# Antibody substitutions against the HTH domain of ArcR

The starting design is an antibody Fv modelled against the crp-type helix-turn-helix (HTH) domain of ArcR, a transcriptional regulator from Staphylococcus aureus. Nothing here is measured in the laboratory; structures and binding effects alike are computational predictions.

Target: KFAKDRIIKLICHLCQTVGYDQDEFYEIKQFLTIQLMSDMAGISRETAGHIIHELKDEKLVVKDHKNWLVSKHL

Starting design: VH: QVQLVQSGAEVKKPGASVKVSCKASGYNLAESSLNWMRQAPGQGLEWMGWIFRNGLAIKYADKFQGRVTFTLDTSISTAYMELSRLRSDDTAVYYCARFGGGYIPLAYWGQGTLVTVSS VL: DVVMTQSPLSLPVTLGQPASISCRSSQSLLNLFGITLLHWYLQKPGQSPQLLIYKVSNRASGVPDRFSGSGSGTDFTLKISRVEAEDVGVYYCMQSRYFPYTFGQGTKLEIK

This is the structural model for those sequences.
């Protein structure tokens, strides 16, 4: 619960600072891995991985090659 | 000069399928999204879903899940919406529309395609 | 689904007089990025809908400044300071905060 909030807040911050506007999504073109997100959010990689999987299932986050697309409906 | 030009009116029988086309000019379909809406005669607007970046992400409204398919043919800059197992209450004008840059929702609309479903 | 409720549904107006249309959402339309995703469209007779106002208060390109939008959270208003003959049609509010995107029932503006 708190871990999910941390990842979401991190993703929102990244969208606001370095995201590119792509219609219903922000696109993060900078290098970003699940390990990096886990480190920045202060949670385990396994926990971050599960949370990102949930967000992908809901189509709130999509990976396009090396870029992350984050729904503006997050 | 973004333009969206749709295929012509169609008359279908219940149980059939219809495939409406939407030809885009003035932007690259492969780099953005395309939304589909419909409007029953004398009624309001209903969102059906969108397709993003040549199918990288597709969202269908739950009401249409299992009956609707969105596709793109980027070689001819054309999007398609196919609705199957048609019913009389699918009679509507169908629209394609896209966002403008900077998250300007549904800034550009096609002219609409009337699909009539009757026995 | 987010329910969008417009009031009034029928709006007869004398030319040159102001008009006001209300739209209420069943949930807040503010997203986590600080943007309120409420928009207004006009469908003139026999035409496709056209964007008037996006993100509550931003006028789309080519929309006259007699159109203005306001509101926050769940309550939103479209105002026309002086109604002209070309303003006739059905006005829709639309939310893009949650799937599915939903429209209000429409407000038919007519010149009386």
């Amino acid at each position: 619960k708190f871990a999910k909030d941390r990842i979401i807040k991190l993703i929102c911050h990244l969208c606001q600072t370095v995201g590119y506007d792509q219609d219903e999504f922000y696109e993060i073109k900078q290098f970003l891995t699940i390990q990096l997100m886990s480190d920045m959010a202060g949670i385990s990689r396994e926990t971050a991985g599960h949370i990102i999987h949930e967000l992908k299932d809901e189509k709130l986050v999509v990976k396009d090659h090396k870029n992350w697309l984050v729904s503006k409906h997050l | 000069q973004v333009q969206l030009v749709q295929s012509g009116a169609e008359v279908k029988k219940p149980g059939a399928s219809v495939k409406v086309s939407c030809k885009a000019s003035g932007y690259n379909l492969a780099e953005s999204s395309l939304n589909w809406m419909r409007q029953a005669p004398g009624q309001g607007l209903e969102w059906m879903g969108w397709i993003f970046r040549n199918g990288l992400a597709i969202k269908y409204a739950d009401k249409f899940q299992g009956r609707v398919t969105f596709t793109l043919d980027t070689s001819i800059s054309t999007a398609y919406m196919e609705l199957s197992r048609l019913r009389s209450d699918d009679t509507a004008v169908y629209y394609c529309a896209r966002f403008g840059g900077g998250y300007i929702p549904l800034a550009y609309w096609g002219q609409g395609t009337l699909v009539t479903v009757s026995s | 689904d987010v329910v969008m409720t417009q009031s009034p549904l029928s709006l007869p107006v004398t030319l040159g007089q102001p008009a006001s249309i209300s739209c209420r959402s069943s949930q807040s339309l503010l997203n986590l990025f600080g943007i309120t995703l409420l928009h207004w469209y006009l469908q003139k007779p026999g035409q496709s809908p056209q964007l008037l106002i996006y993100k509550v208060s931003n006028r789309a390109s080519g929309v006259p400044d007699r159109f203005s939008g306001s509101g926050s959270g769940t309550d939103f208003t479209l105002k026309i300071s002086r109604v002209e003959a070309e303003d006739v049609g059905v006005y829709y509010c639309m939310q893009s905060r949650y799937f599915p995107y939903t429209f209000g029932q429409g407000t038919k503006l007519e010149i009386k």

Numbering is sequential along each chain. Binder residues are marked HC (heavy chain) or LC (light chain), and unmarked residues are the target's.

HC S33, HC F99 and HC Y103 surround the target's acidic loop residues D23 and E24, while HC W50 and HC F52 lie against neighbouring F25. LC F33 rests on a patch that includes helix residues C12, C15 and Q16, and CDR-L3 gathers around H73. Each round is compared with the incumbent, the best design so far.

## Round 1: LC F33T

Q: What would you expect LC F33T to do to the strength of binding, if anything?

A: Probably weaken it. In CDR-L1, the phenylalanine covers C12, C15, Q16, Y26 and K72. Threonine is probably too small to span that patch, although the variant cannot be placed reliably. The starting design remains the incumbent.

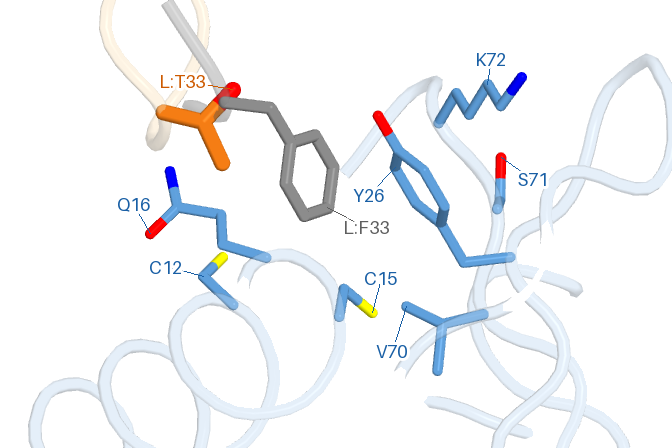
LC F33T near C12, C15, Q16 and Y26, with the old side chain gray, the new one orange and target residues blue. In every panel, a dashed line is a polar contact in that particular model; the text goes by what most predictions agree on, which may be fewer bonds.

## Round 2: HC S33T/A57L and LC I35M

Q: I need a binder at least as good as the incumbent. Does HC S33T/A57L with LC I35M clear that bar?

A: Yes, and it is predicted to surpass it. HC T33 in CDR-H1 keeps serine's hydrogen bonds to D23 and adds packing there, but loses the bond to E24. HC L57 in CDR-H2 reaches F25, K59 and V62, a surface alanine hardly meets. LC M35 in CDR-L1 lies against K72, whereas isoleucine only grazes Y26. Fuller packing may explain the gain, though no single substitution can be credited. All three carry forward.

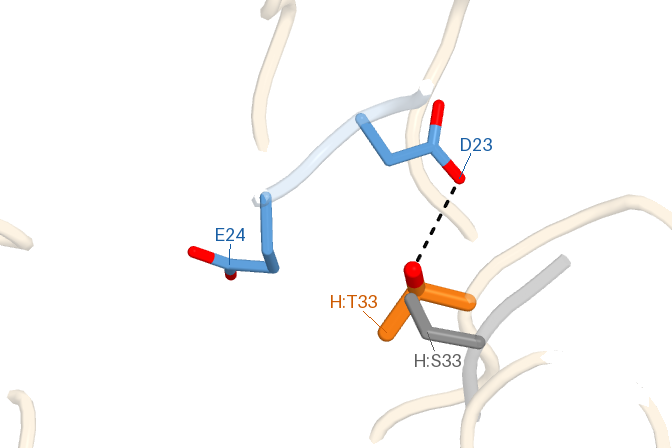
HC S33T beside target D23 and E24.

## Round 3: HC Y103E

Q: Does HC Y103E reduce binding to the target?

A: No, predicted binding holds. The CDR-H3 tyrosine's packing against D23, E24 and K72 is lost, and glutamate brings a negative charge close to acidic D21. Both changes look unfavorable, so the contacts do not explain the tolerance. The incumbent stays.

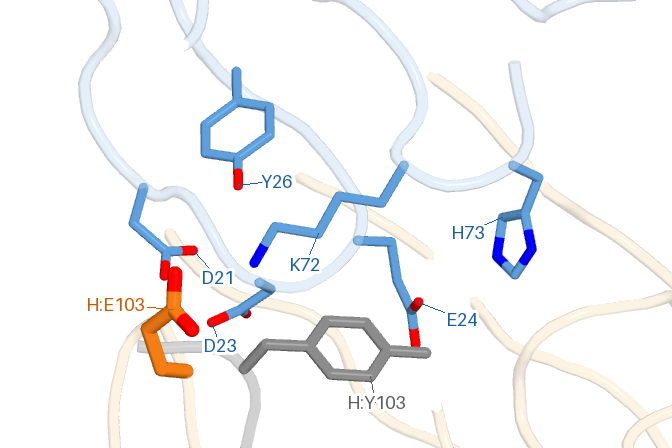
HC Y103E among target D21, D23, E24 and K72.

## Round 4: HC W50Y

Q: Is binding to the target preserved in the HC W50Y variant?

A: Yes, essentially preserved in the prediction. The CDR-H2 tryptophan hydrogen-bonds to E24 and lies against E24 and F25; tyrosine keeps only the E24 packing. HC S32 and HC T33 lose their hydrogen bonds to D23, but HC R98 gains a salt bridge with it, which may compensate. The substitution is not kept.

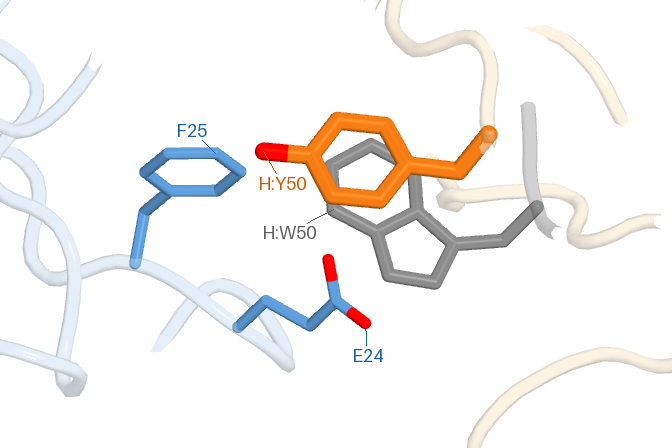
HC W50Y beside target E24 and F25.

## Round 5: HC F99L

Q: Would HC F99L make the binder better?

A: Probably not; it is predicted to be far worse. This CDR-H3 phenylalanine rests against D23 and E24, and the leucine variant has no dependable placement. Leucine may fit poorly because it gives up the flat ring without offering the acids a polar partner. The incumbent stands.

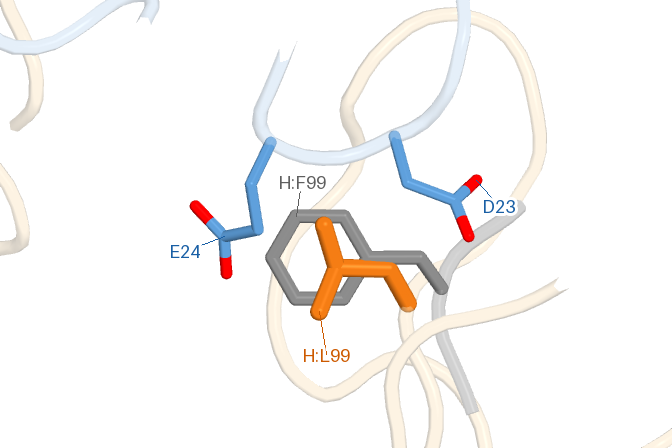
HC F99L beside target D23 and E24.

## Round 6: HC F99D

Q: What effect, if any, would you expect HC F99D to have on binding strength?

A: Probably a large weakening. Aspartate replaces the ring next to D23 and E24 with another carboxylate. Repulsion is a plausible cause, though the modelled complex is too uncertain to show new contacts. The substitution is dropped.

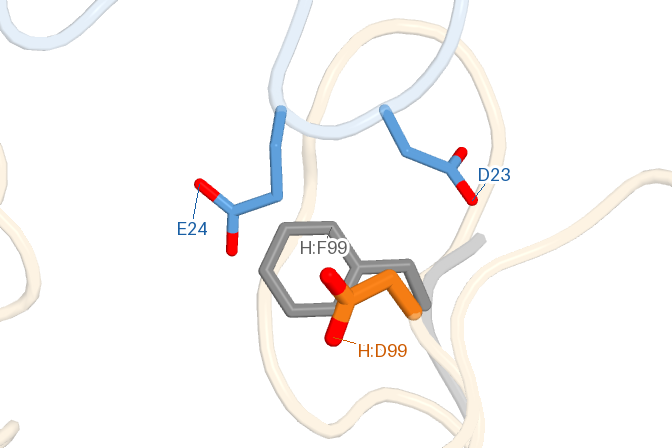
HC F99D laid onto the earlier design's pose, beside target D23 and E24.

## Round 7: HC F99N

Q: Is the HC F99N variant at least as good as the incumbent?

A: Yes, and the prediction puts it ahead. Where phenylalanine offers only packing, asparagine hydrogen-bonds to both D23 and E24 while still resting on D23. Its amide is close in size to the leucine and aspartate side chains but can donate hydrogen bonds, which probably makes the difference. HC N99 joins the incumbent.

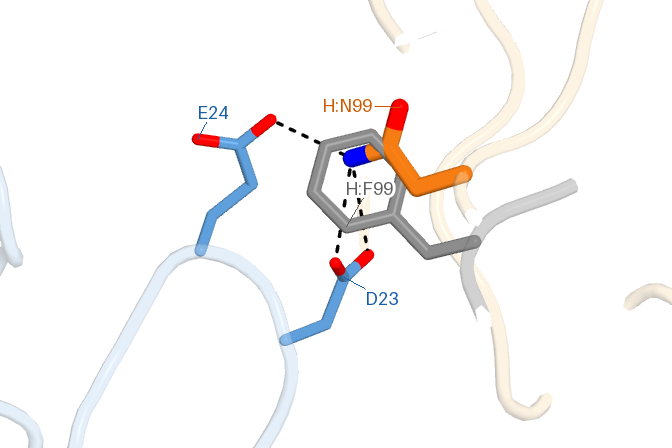
HC F99N beside target D23 and E24.

## Round 8: HC W50N

Q: Does HC W50N reduce binding to the target?

A: No, it increases predicted binding. Asparagine gives up tryptophan's packing against E24 and F25 but retains the hydrogen bond to E24, which tyrosine lacks. Elsewhere, LC L32 gains a backbone hydrogen bond with L74. A compact donor seems to suit this spot better than a large ring. HC N50 carries forward.

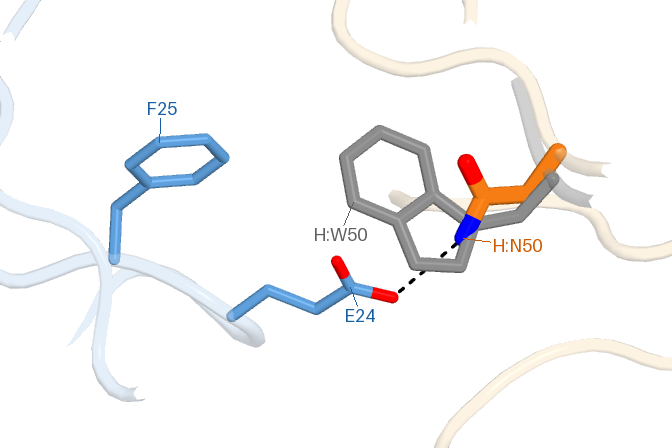
HC W50N beside target E24 and F25.

## Round 9: HC L57A

Q: Is binding preserved in the HC L57A variant?

A: Yes, computed binding is essentially unchanged. Alanine still meets F25 but loses leucine's reach to K59 and V62. Backbone hydrogen bonds from HC I58 to target K59 and from LC L32 to L74 also disappear. Leucine's extra contacts apparently add little in this setting. The incumbent retains HC L57.

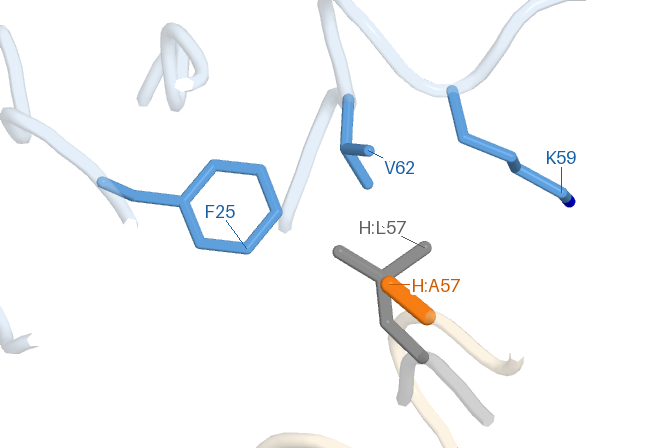
HC L57A beside target F25, K59 and V62.

## Round 10: LC F33Y

Q: Would LC F33Y make the binder better?

A: Probably not; it looks worse in the prediction. Tyrosine keeps most of phenylalanine's packing and adds a hydrogen bond to the S71 backbone, but loses C15. Accommodating a hydroxyl in this patch may cost more than the new bond returns. LC F33 stays.

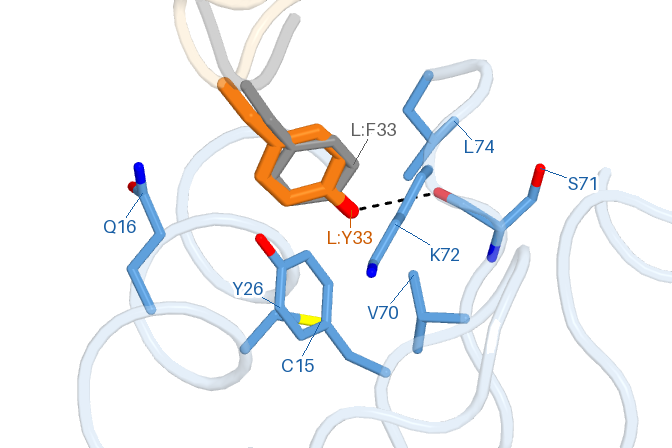
LC F33Y among target C15, Q16, Y26, S71 and K72.

## Round 11: HC T33R

Q: What would you expect HC T33R to do to binding strength?

A: Probably weaken it greatly. Threonine hydrogen-bonds to D23 through both backbone and side chain and sits against E24; the arginine variant yields no trustworthy arrangement. Its charge complements the acids, but it is probably too long for a site that accommodates serine and threonine. HC T33 stays.

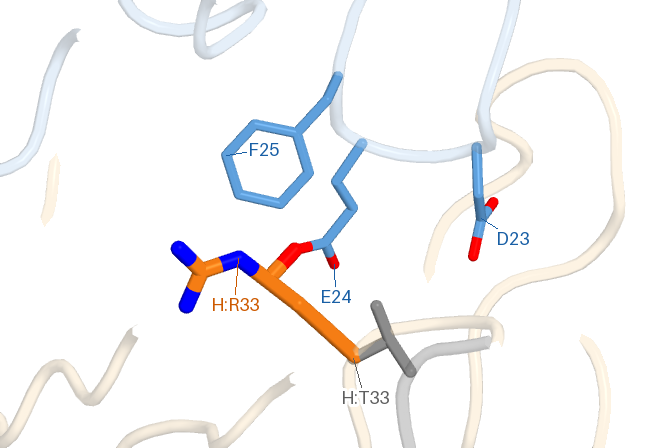
HC T33R near target D23, E24 and F25.

## Round 12: HC E31R/Y103R and LC F99I

Q: I need to match the incumbent or beat it. Does HC E31R/Y103R with LC F99I manage that?

A: No, it is predicted to fall far short. HC position 31 makes no lasting target contact with either side chain, and LC I99 in CDR-L3 meets H73 as phenylalanine does. HC R103 trades tyrosine's contacts with D23, E24, K72 and H73 for a salt bridge to D21, and brings positive charge near K72. That trade may be costly, but this round cannot apportion the loss. None of the three is kept.

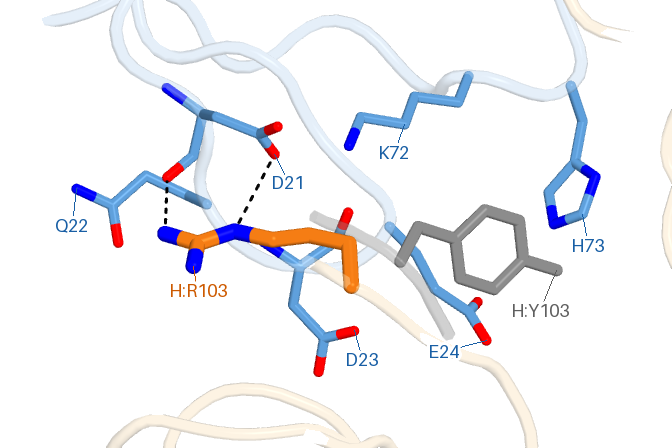
HC Y103R among target D21, D23, E24, K72 and H73.

## Round 13: HC F52Y and LC L32F/F99Y

Q: Does HC F52Y with LC L32F/F99Y reduce binding?

A: Yes, it reduces predicted binding. HC Y52 in CDR-H2 keeps the F25 contact and adds a hydrogen bond to the Q22 backbone, while LC Y99 keeps H73 and bonds to E24. LC F32 in CDR-L1 holds on to L74 but exchanges C12 for I8. Meanwhile, HC R53 loses its bond to Q22 and LC F33 loses L74. The larger side chains may disturb their neighbours, though their separate effects are unknown. The incumbent stands.

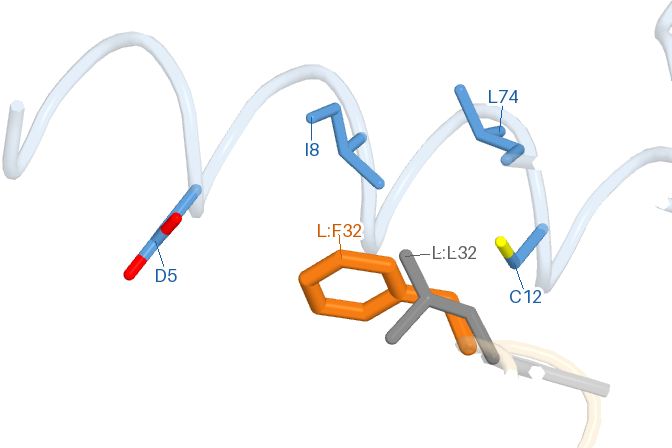
LC L32F near target I8, C12 and L74.

## Round 14: HC Y103F and LC F33M/L37I

Q: Is binding preserved when HC Y103F is combined with LC F33M/L37I?

A: No, modelled binding is reduced. HC F103 keeps the ring's packing but loses the hydrogen bond to H73. LC M33 meets C12, C15 and Y26 but no longer Q16, K72 or L74, and LC position 37 only brushes K72 either way. The missing bond and the thinner coverage could both contribute. All three are set aside.

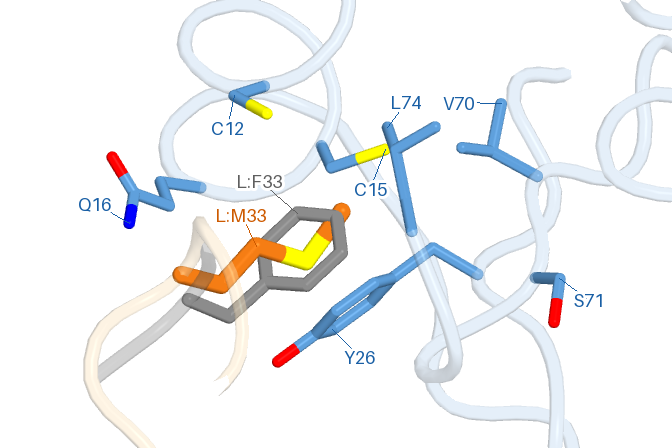
LC F33M among target C12, C15, Q16, Y26 and L74.

## Round 15: HC L57V

Q: Would HC L57V make the binder better?

A: Probably, yes; predicted binding improves. Valine keeps leucine's contacts with F25 and V62 and gives up target K59, while LC L32 loses its backbone bond with L74. No added contact explains the gain. Since alanine and leucine fare alike, valine may strike a balance, reaching V62 with a shorter, less flexible side chain. HC V57 enters the incumbent.

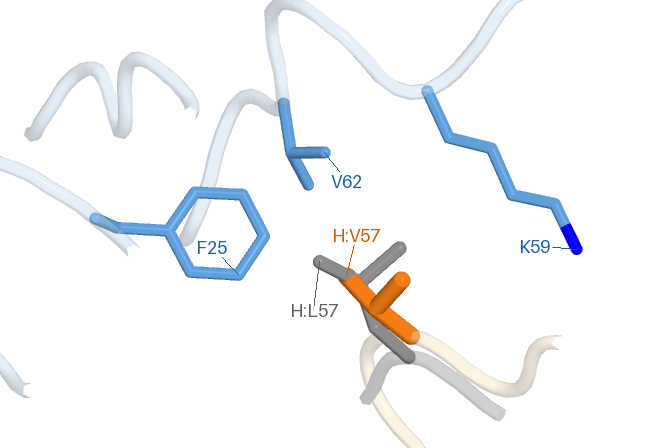
HC L57V beside target F25, K59 and V62.

## Round 16: HC Y103R

Q: What would you expect HC Y103R alone to do to the strength of binding?

A: Probably weaken it severely. Tyrosine lies across D23, E24, K72 and H73 and hydrogen-bonds to H73, whereas arginine merely skims D21 and K72. This substitution could therefore account for the loss in round 12. Because glutamate is tolerated in an earlier incumbent, losing the ring may not be the whole cause; arginine's length or its charge near K72 may also matter. HC Y103 stays.

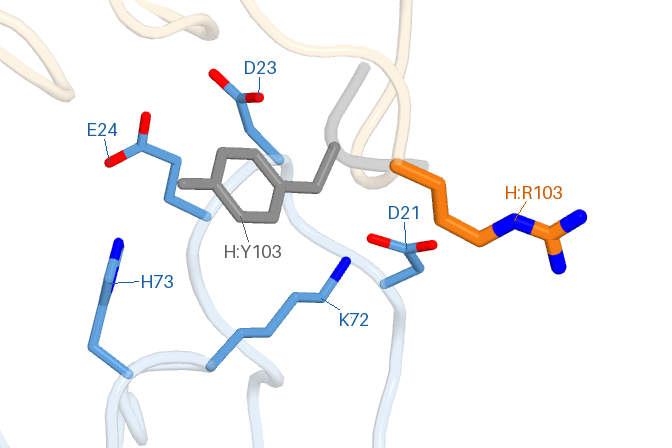
HC Y103R near target D21, D23, E24, K72 and H73.

## The resulting design

The best design overall is the round 15 variant, carrying HC S33T/W50N/A57V/F99N and LC I35M. It is predicted to bind far better than the start, and its interface is modelled with confidence.

Final design: VH: QVQLVQSGAEVKKPGASVKVSCKASGYNLAESTLNWMRQAPGQGLEWMGNIFRNGLVIKYADKFQGRVTFTLDTSISTAYMELSRLRSDDTAVYYCARNGGGYIPLAYWGQGTLVTVSS VL: DVVMTQSPLSLPVTLGQPASISCRSSQSLLNLFGMTLLHWYLQKPGQSPQLLIYKVSNRASGVPDRFSGSGSGTDFTLKISRVEAEDVGVYYCMQSRYFPYTFGQGTKLEIK

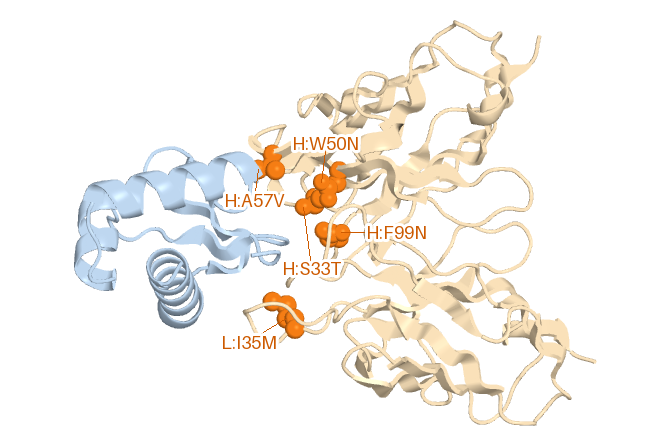
The whole final complex, with the target pale blue, the binder pale orange and side chains that differ from the start as orange spheres.

## What this target wants from a binder

At D23 and E24, the predictions favor compact, neutral hydrogen-bond donors: asparagine at HC 50 and HC 99, accompanied by threonine at HC 33. They disfavor leucine or aspartate at HC 99. Opposite charge alone does not satisfy this acidic loop, as arginine at HC 33 or HC 103 fares very poorly.

On either side, they favor well-fitted hydrophobic side chains: valine at HC 57 against F25 and V62, and phenylalanine at LC 33, rather than threonine or tyrosine, against the helix and Y26. Tyrosine at HC 103 links the acidic loop to K72 and H73, though glutamate matches it in one setting. The best model also retains the HC R53 salt bridges with E27 and D64 and the CDR-L3 contacts around H73, whose separate contributions are untested.

Finally, the predictions favor fit over extra hydrogen bonds. Both variants that turn phenylalanine into tyrosine gain such bonds, lose other contacts and are predicted to bind less well.